# Fitting an antibody Fv to the helical surface of an EthD domain

The site on this EthD domain-containing protein from leotiomyceta posed a problem of mixed chemistry. Its largely helical surface interspersed prolines and methionines with amides and charged groups, so a binder had to cover nonpolar patches without burying polar atoms unpaired.

Target sequence: MGKSQGLFSVTISAKRKPGMDEDAYHKYISETHAGHLKHLLVEKKIVDYTMDIENLFPNLPSINRSPYDAFVTIVFRNIEDYVSVKNDPHYMSVVNPDHGNFADGPSTMMSFGWFEKHVADGKLVEG

Starting antibody Fv: VH: EVQLQQSGAELVRPGALVKLSCKASGFTFTLYVLHWVKQRPEQGLELIGWIYLGNGVTIYDPKFQDKASITADTSSNTAYLQLSSLTSEDTAVYYCARNDFFALGYWGQGTTLTVSS VL: DIKMTQSPSSMSASLGESVTITCKASRDIFKELSWYQQKPWKSPKTLIYYADQLDDGVPSRFSGSGSGQDYSLTISSLESDDTATYYCLQLFTKYFTFGSGTKLELK

Co-folded model of the target and the binder:
């Protein structure tokens, strides 16, 4: 099995709650929701937590723009680290229910895969 | 294999206290949440509460806040449910179950508690 | 707290028929719903997790569907062994909630 960097990721593709203002969504997910989660992720040895929040460059030509409002990625070395986040009382009590304040449940998608960096901070990742 | 082995049936008097146990094997105990669930005869399933076995933090359904105490002993891989001030309403089967992310994937066999004068 | 409305409370059906049991949550639970089968004097057994994922060893005639607030369990080609009570469970919030159950009997 190709485990060149030993990293895995989960990516959440999400739409904002119906009727929620785009700027309010961006502020909420970046500040409030991330604020609820990021310290737990550090405690559980999660490698990376990133958000790609859409609606930039609407006039740039593109073939097929994604219908999602955000892509959130969590990177981990061991599935056990990710499991320990999801099973933590803080996650179950605070983080998970908070999705109801900004996210559209029916359209939410999850994907799991190998995570690889090939360029970081403008430099080739040597390997 | 994953197993949750519960303690045997109990017959107790009203007003008494009982401690039920759930011994785990076949998995890393401290990575999981363990739930306690009550089922009275001809009634549905009710959450009592749960414990994160990694640090001992507990959550109780408000109905059981003054009735139940959930603990665990990581040295013996055993979780406990203590029920106090027993009444006939506490007569039920009590299950422990492991939270497997999106489901209670493994259940103990259940412990029957009968509260009888 | 999230309320789970499960229906019907009981039903009768013939061998080989298809039946559907529904659960409606009082708010979006993001597919964090599971289905259980319980036979008399036995522990519940997991059938479906994450709304539509079949648990290992469960026959493919069981299927789950739904998202948001509305979820269902379908049992196709009923067999005599399917006589049981079925429950849904939401695991979205800290006070997870079972449906009231559906008692299935074969005619």
């Amino acid at each position: 099995m190709g485990k060149s960097q030993g990293l895995f990721s989960v990516t959440i593709s999400a739409k904002r709650k119906p009727g929620m203002d785009e700027d309010a969504y961006h502020k909420y997910i970046s500040e409030t929701h991330a604020g609820h989660l990021k310290h737990l992720l550090v405690e559980k040895k999660i490698v990376d937590y990133t958000m790609d929040i859409e609606n930039l460059f609407p006039n740039l030509p593109s073939i097929n723009r994604s219908p999602y409002d955000a892509f959130v990625t969590i990177v981990f070395r061991n599935i056990e680290d990710y499991v320990s986040v999801k099973n933590d009382p803080h996650y179950m009590s605070v983080v998970n229910p908070d999705h109801g304040n900004f996210a559209d449940g029916p359209s939410t998608m999850m994907s799991f895969g190998w995570f690889e960096k090939h360029v970081a901070d403008g430099k080739l990742v040597e390997g | 294999e994953v197993q949750l082995q519960q303690s045997g049936a109990e017959l107790v008097r009203p007003g008494a206290l009982v401690k039920l146990s759930c011994k785990a094997s076949g998995f890393t105990f401290t990575l999981y949440v363990l739930h306690w669930v009550k089922q009275r005869p001809e009634q549905g399933l009710e959450l009592i509460g749960w414990i994160y076995l990694g640090n001992g933090v507990t959550i109780y359904d408000p109905k059981f806040q003054d009735k139940a105490s959930i603990t665990a002993d990581t040295s013996s891989n055993t979780a406990y449910l203590q029920l106090s001030s027993l009444t006939s309403e506490d007569t039920a089967v009590y299950y422990c179950a492991r939270n497997d992310f999106f489901a209670l994937g493994y259940w103990g066999q259940g412990t029957t508690l009968t509260v009888s004068s | 707290d999230i309320k789970m409305t499960q229906s019907p409370s009981s039903m009768s059906a013939s061998l080989g028929e298809s039946v559907t049991i529904t659960c409606k949550a009082s708010r979006d639970i993001f597919k964090e719903l599971s289905w259980y089968q319980q036979k008399p004097w036995k522990s519940p057994k997991t059938l479906i997790y994450y709304a539509d994922q079949l648990d290992d060893g469960v026959p493919s005639r069981f299927s789950g569907s739904g998202s948001g607030q509305d979820y269902s369990l379908t049992i196709s080609s009923l067999e005599s062994d399917d006589t049981a009570t079925y429950y849904c469970l939401q695991l979205f919030t800290k006070y997870f909630t079972f449906g009231s159950g559906t008692k299935l009997e074969l005619k």

All structures and outcomes described here were computed from models of the interface, and none was measured. HC and LC mark the antibody's heavy and light chains, each numbered sequentially, and residues without a prefix belong to the target.

## Round 1: LC F30N

LC F30, in CDR-L1, lay against target H99, G100, A103, D104 and G105 and was mutated to asparagine. The variant was predicted to underperform the starting design and was dropped. It could not be placed reliably on the target, but a small amide was probably a poor substitute for a broad ring on this glycine-containing stretch.

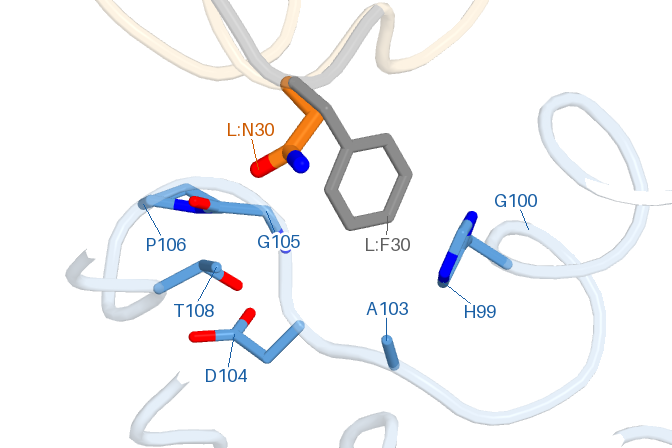
LC F30N is overlaid on the earlier pose near target H99, G100 and A103 to P106, with the old side chain gray, the new one orange and the target blue. Here and below, any dashes link polar atoms that lie close in one sampled model; some don't hold up in repeat predictions, and the text doesn't count them.

## Round 2: HC Y52F, LC F30Y and LC F92Y

HC Y52, in CDR-H2, hydrogen-bonded to target K44 and touched D88 and P89. It lost its hydroxyl, while one was added to both LC F30 and LC F92, a CDR-L3 residue that contacted N96 and P97. With these mutations, the antibody was expected to bind more loosely, so the starting design remained. The pose was uncertain. Losing the K44 bond was a plausible cause, though the three effects could not be separated.

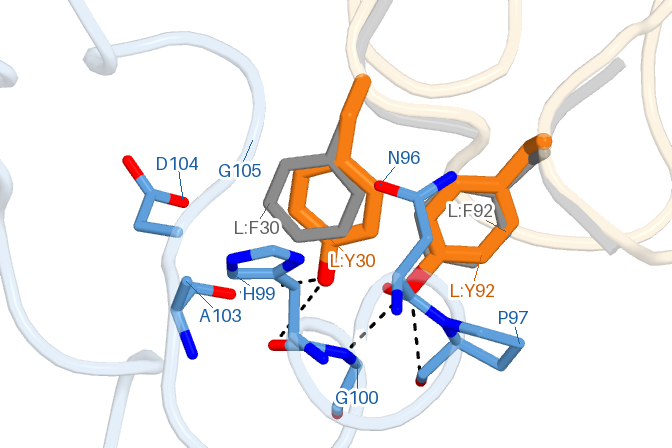
LC F30Y and LC F92Y are shown with target N96, P97, H99, G100 and A103 to G105.

## Round 3: HC Y52W

HC Y52 alone was changed, putting tryptophan in place of the phenol that met target K44, D88 and P89. Predicted binding went down, and the mutation was discarded. No dependable pose emerged, but the larger indole may have fitted poorly and lacked the hydroxyl that reached K44.

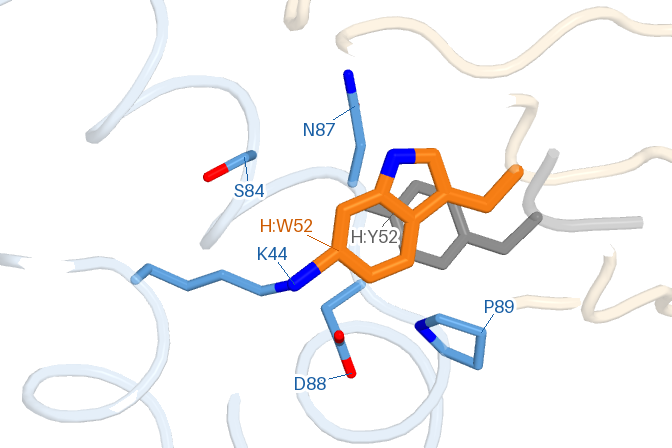
HC Y52W is shown with target K44, S84, N87, D88 and P89.

## Round 4: HC F101L

HC F101, in CDR-H3, rested on target V83 and K86 and was replaced by leucine. The predicted effect on affinity was strongly beneficial, making this the best design so far. Leucine kept the K86 contact, and neighboring HC F102 gained one with target M110. The smaller side chain may have let the loop settle toward the strand carrying that methionine.

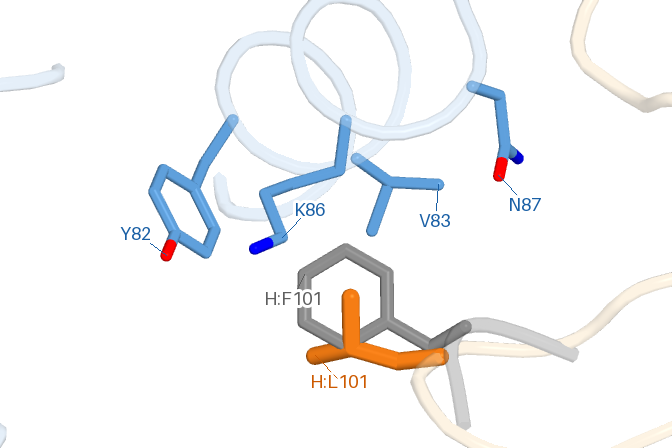
HC F101L is shown with target Y82, V83, K86 and N87.

## Round 5: HC L31N, LC F30L and LC F92Y

These mutations replaced HC L31, which touched target E80 from CDR-H1, LC F30 on its broad patch, and LC F92 on N96 and P97. Modelled binding was worse than that of the best design so far, and none was kept.

HC N31 touched S84 instead. LC Y92 retained the old contacts and added hydrogen bonds to the backbone of P97 and G100, whereas LC L30 reached only G105. Lost coverage at LC position 30 may have outweighed the new bonds, although no mutation was isolated.

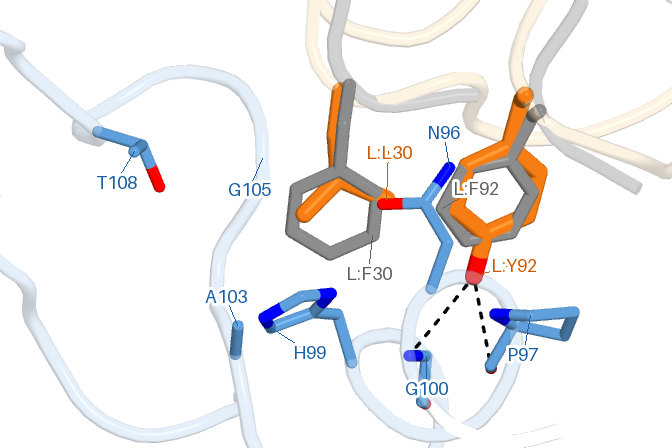
LC F92Y and LC F30L are shown with target N96, P97, H99, G100, A103 and G105.

## Round 6: HC W50Q

HC W50, in CDR-H2, covered target P89 and M92 and was exchanged for glutamine. The mutation hurt predicted binding and was rejected. Glutamine only grazed M92, HC Y52 lost its bond to K44, and LC F30 lost contact with D104. Gains elsewhere, including a salt bridge from LC E32 to K86, apparently did not compensate. The proline and methionine probably needed a wide nonpolar face.

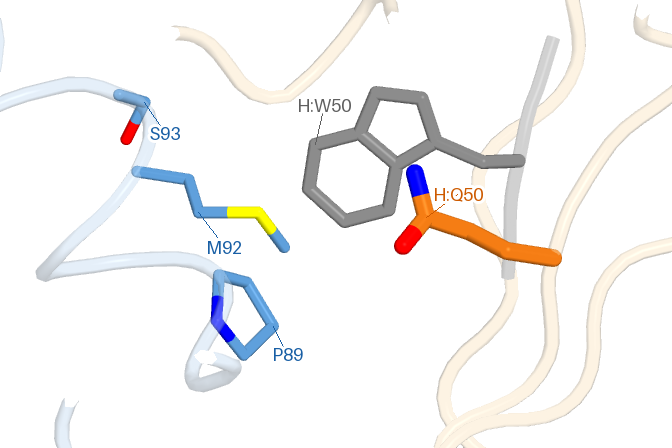
HC W50Q is shown with target P89, M92 and S93.

## Round 7: HC L34M

HC L34, in CDR-H1, had no persistent target contact and was changed to methionine. The variant was predicted to roughly match the best design so far and was not adopted. Methionine did not engage the target either, consistent with a conservative exchange outside the contact surface.

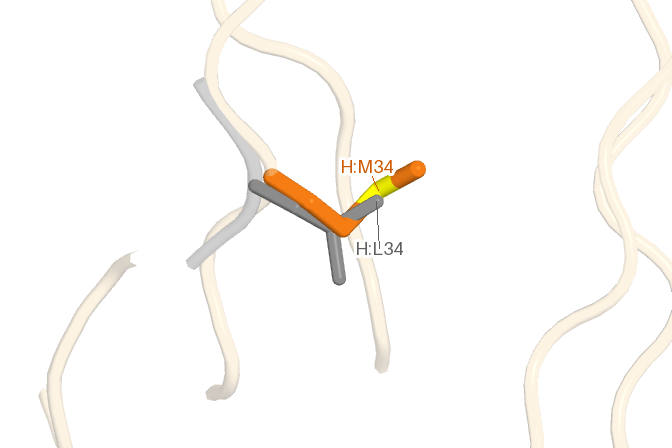
HC L34M is shown with no target residue near enough to draw.

## Round 8: HC L31Y, HC N99T and LC F30Y

Tyrosines replaced HC L31, beside target E80, and LC F30, on the patch around G100. Threonine replaced HC N99, a CDR-H3 residue that lightly touched N87 and M92. Once mutated, the antibody was expected to bind far more loosely, and the set was dropped. Without a trustworthy pose, contacts could not explain the loss. LC F30Y had now appeared in two unfavorable combinations, but never alone.

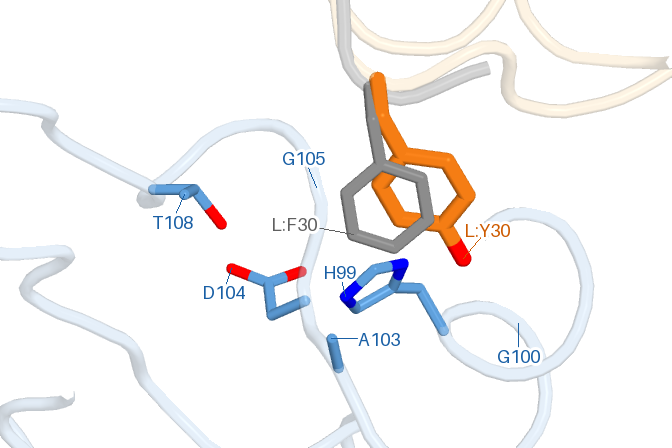
LC F30Y is shown with target H99, G100, A103 to G105 and T108.

## Round 9: HC F102D

HC F102, the CDR-H3 residue lying against target M110, became aspartate. Computed binding fell, so phenylalanine stayed. Aspartate made no lasting contact with the target, presumably because a short, charged side chain could not replace a ring against methionine.

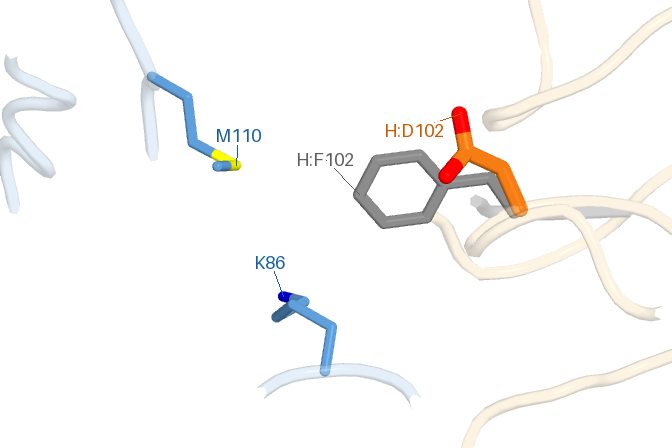
HC F102D is shown with target K86 and M110.

## Round 10: HC Y52R

HC Y52, then bonded to target K44 and resting on N87 and P89, was mutated to arginine. The expected effect on affinity was severely detrimental, and tyrosine was retained. Arginine formed a salt bridge with D88 but brought its positive charge close to K44. HC V57 lost contact with P89 and LC F30 with D104, although other contacts appeared. Repulsion and the missing phenol probably cost more than the salt bridge returned.

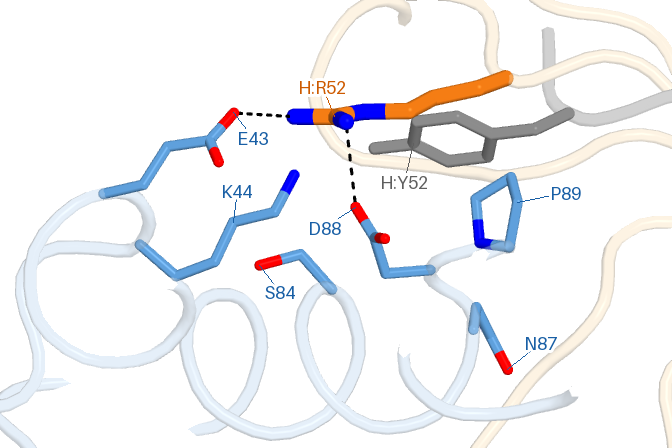
HC Y52R is shown with target E43, K44, S84 and N87 to P89.

## Round 11: LC L91S

LC L91, in CDR-L3, only brushed target N96 and was replaced by serine. Predicted binding was better than that of the best design so far, and the mutation was carried forward with HC F101L. Serine touched N96 just as lightly, but HC V33 gained a backbone hydrogen bond to N87. Local contacts did not explain the gain, which may have come from a small adjustment of the surrounding loops.

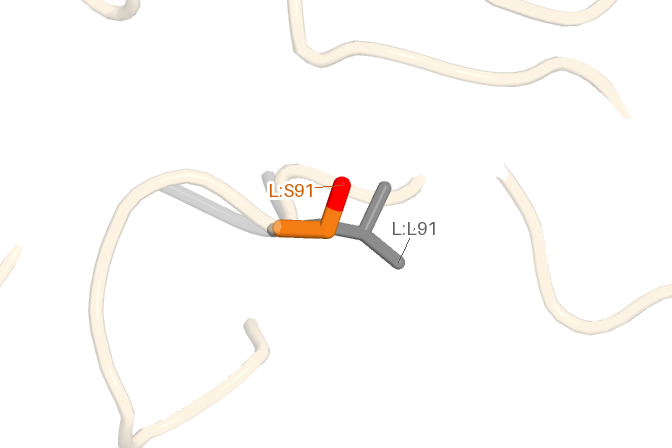
LC L91S is shown with no target residue within drawing distance.

## Round 12: LC Q53L

LC Q53, in CDR-L2, made no stable contact with the target and was changed to leucine. This left predicted binding essentially unchanged, and glutamine was kept. Leucine also found no partner, so its added hydrophobicity probably had nothing to act on.

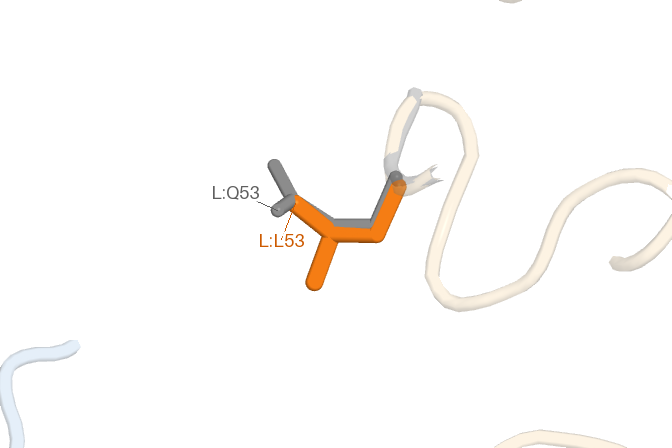
LC Q53L is shown without target residues, none being close enough to draw.

## Round 13: HC N99G, LC Y50F and LC S91W

Glycine replaced HC N99, which by then hydrogen-bonded to target N87 through both backbone and side chain. LC Y50, in CDR-L2 at the edge of M110, became phenylalanine, and LC S91, at the edge of N96, became tryptophan. The variant was predicted to underperform the best design so far by a wide margin and was discarded.

HC G99 and LC F50 held no steady contacts, and LC W91 merely skimmed M92 and N96. The HC V33 bond to N87 and the HC F102 contact with M110 also disappeared. Weaker bonding around N87 and added bulk at LC position 91 were both plausible contributors.

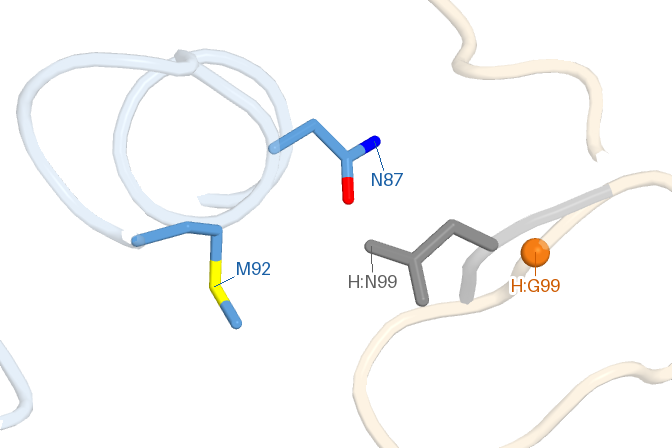
HC N99G is shown with target N87 and M92.

## Round 14: HC V33S, HC A103G and LC D52N

HC V33, in CDR-H1, touched target N87 and bonded to it through the backbone. It became serine, while HC A103 in CDR-H3 and LC D52 in CDR-L2, neither in steady contact, became glycine and asparagine. With these mutations, the antibody was expected to bind more tightly, and all three were kept.

HC S33 preserved valine's contacts and added a side-chain hydrogen bond to N87, while HC G103 and LC N52 remained unengaged. New packing appeared between HC L31 and S84, HC Y52 and D88, and HC N99 and N87. The serine hydroxyl offered the most direct explanation, but indirect effects of the other two mutations could not be excluded.

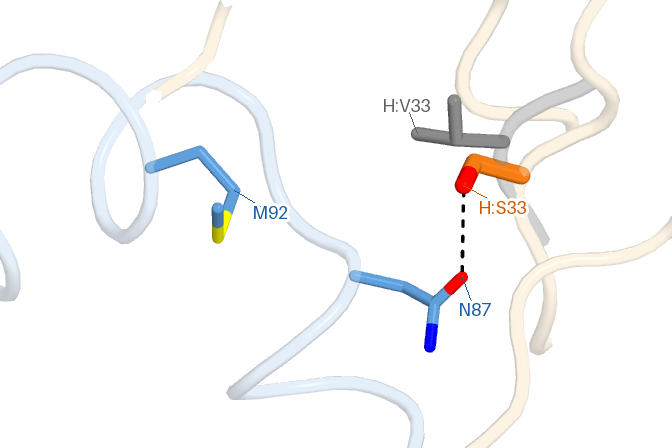
HC V33S is shown with target N87 and M92.

## The resulting design and what the predictions favored

The best design overall carried HC V33S, HC F101L, HC A103G, LC D52N and LC L91S. It was predicted to bind far better than the starting design, and its interface was modelled with confidence.

Final sequence: VH: EVQLQQSGAELVRPGALVKLSCKASGFTFTLYSLHWVKQRPEQGLELIGWIYLGNGVTIYDPKFQDKASITADTSSNTAYLQLSSLTSEDTAVYYCARNDLFGLGYWGQGTTLTVSS VL: DIKMTQSPSSMSASLGESVTITCKASRDIFKELSWYQQKPWKSPKTLIYYANQLDDGVPSRFSGSGSGQDYSLTISSLESDDTATYYCLQSFTKYFTFGSGTKLELK

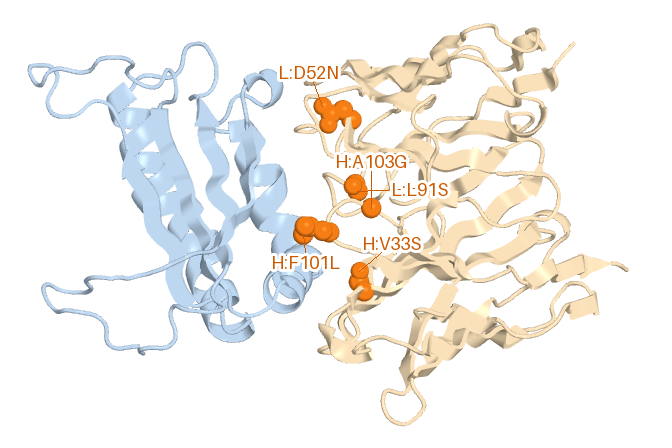
The final complex is shown with the target pale blue, the antibody pale orange and the mutated side chains as orange spheres.

The predictions favored aromatic residues at four positions: LC F30 across the patch around target G100, HC W50 over P89 and M92, HC Y52 with its hydroxyl at K44, and HC F102 against M110 and F112. Smaller residues did better at HC position 101, where leucine met Y82, V83 and K86, and at LC position 91, where serine appeared to act indirectly.

The favored design also paired the target's polar groups. HC S33 and HC N99 bonded to N87, while LC E32 and the LC F92 backbone bonded to N96, and LC E32 formed a salt bridge with K86, although none of these was tested alone. The predictions argued against putting small polar side chains on the nonpolar patches, placing positive charge beside K44, or trading broad aromatic contact for extra hydrogen bonds.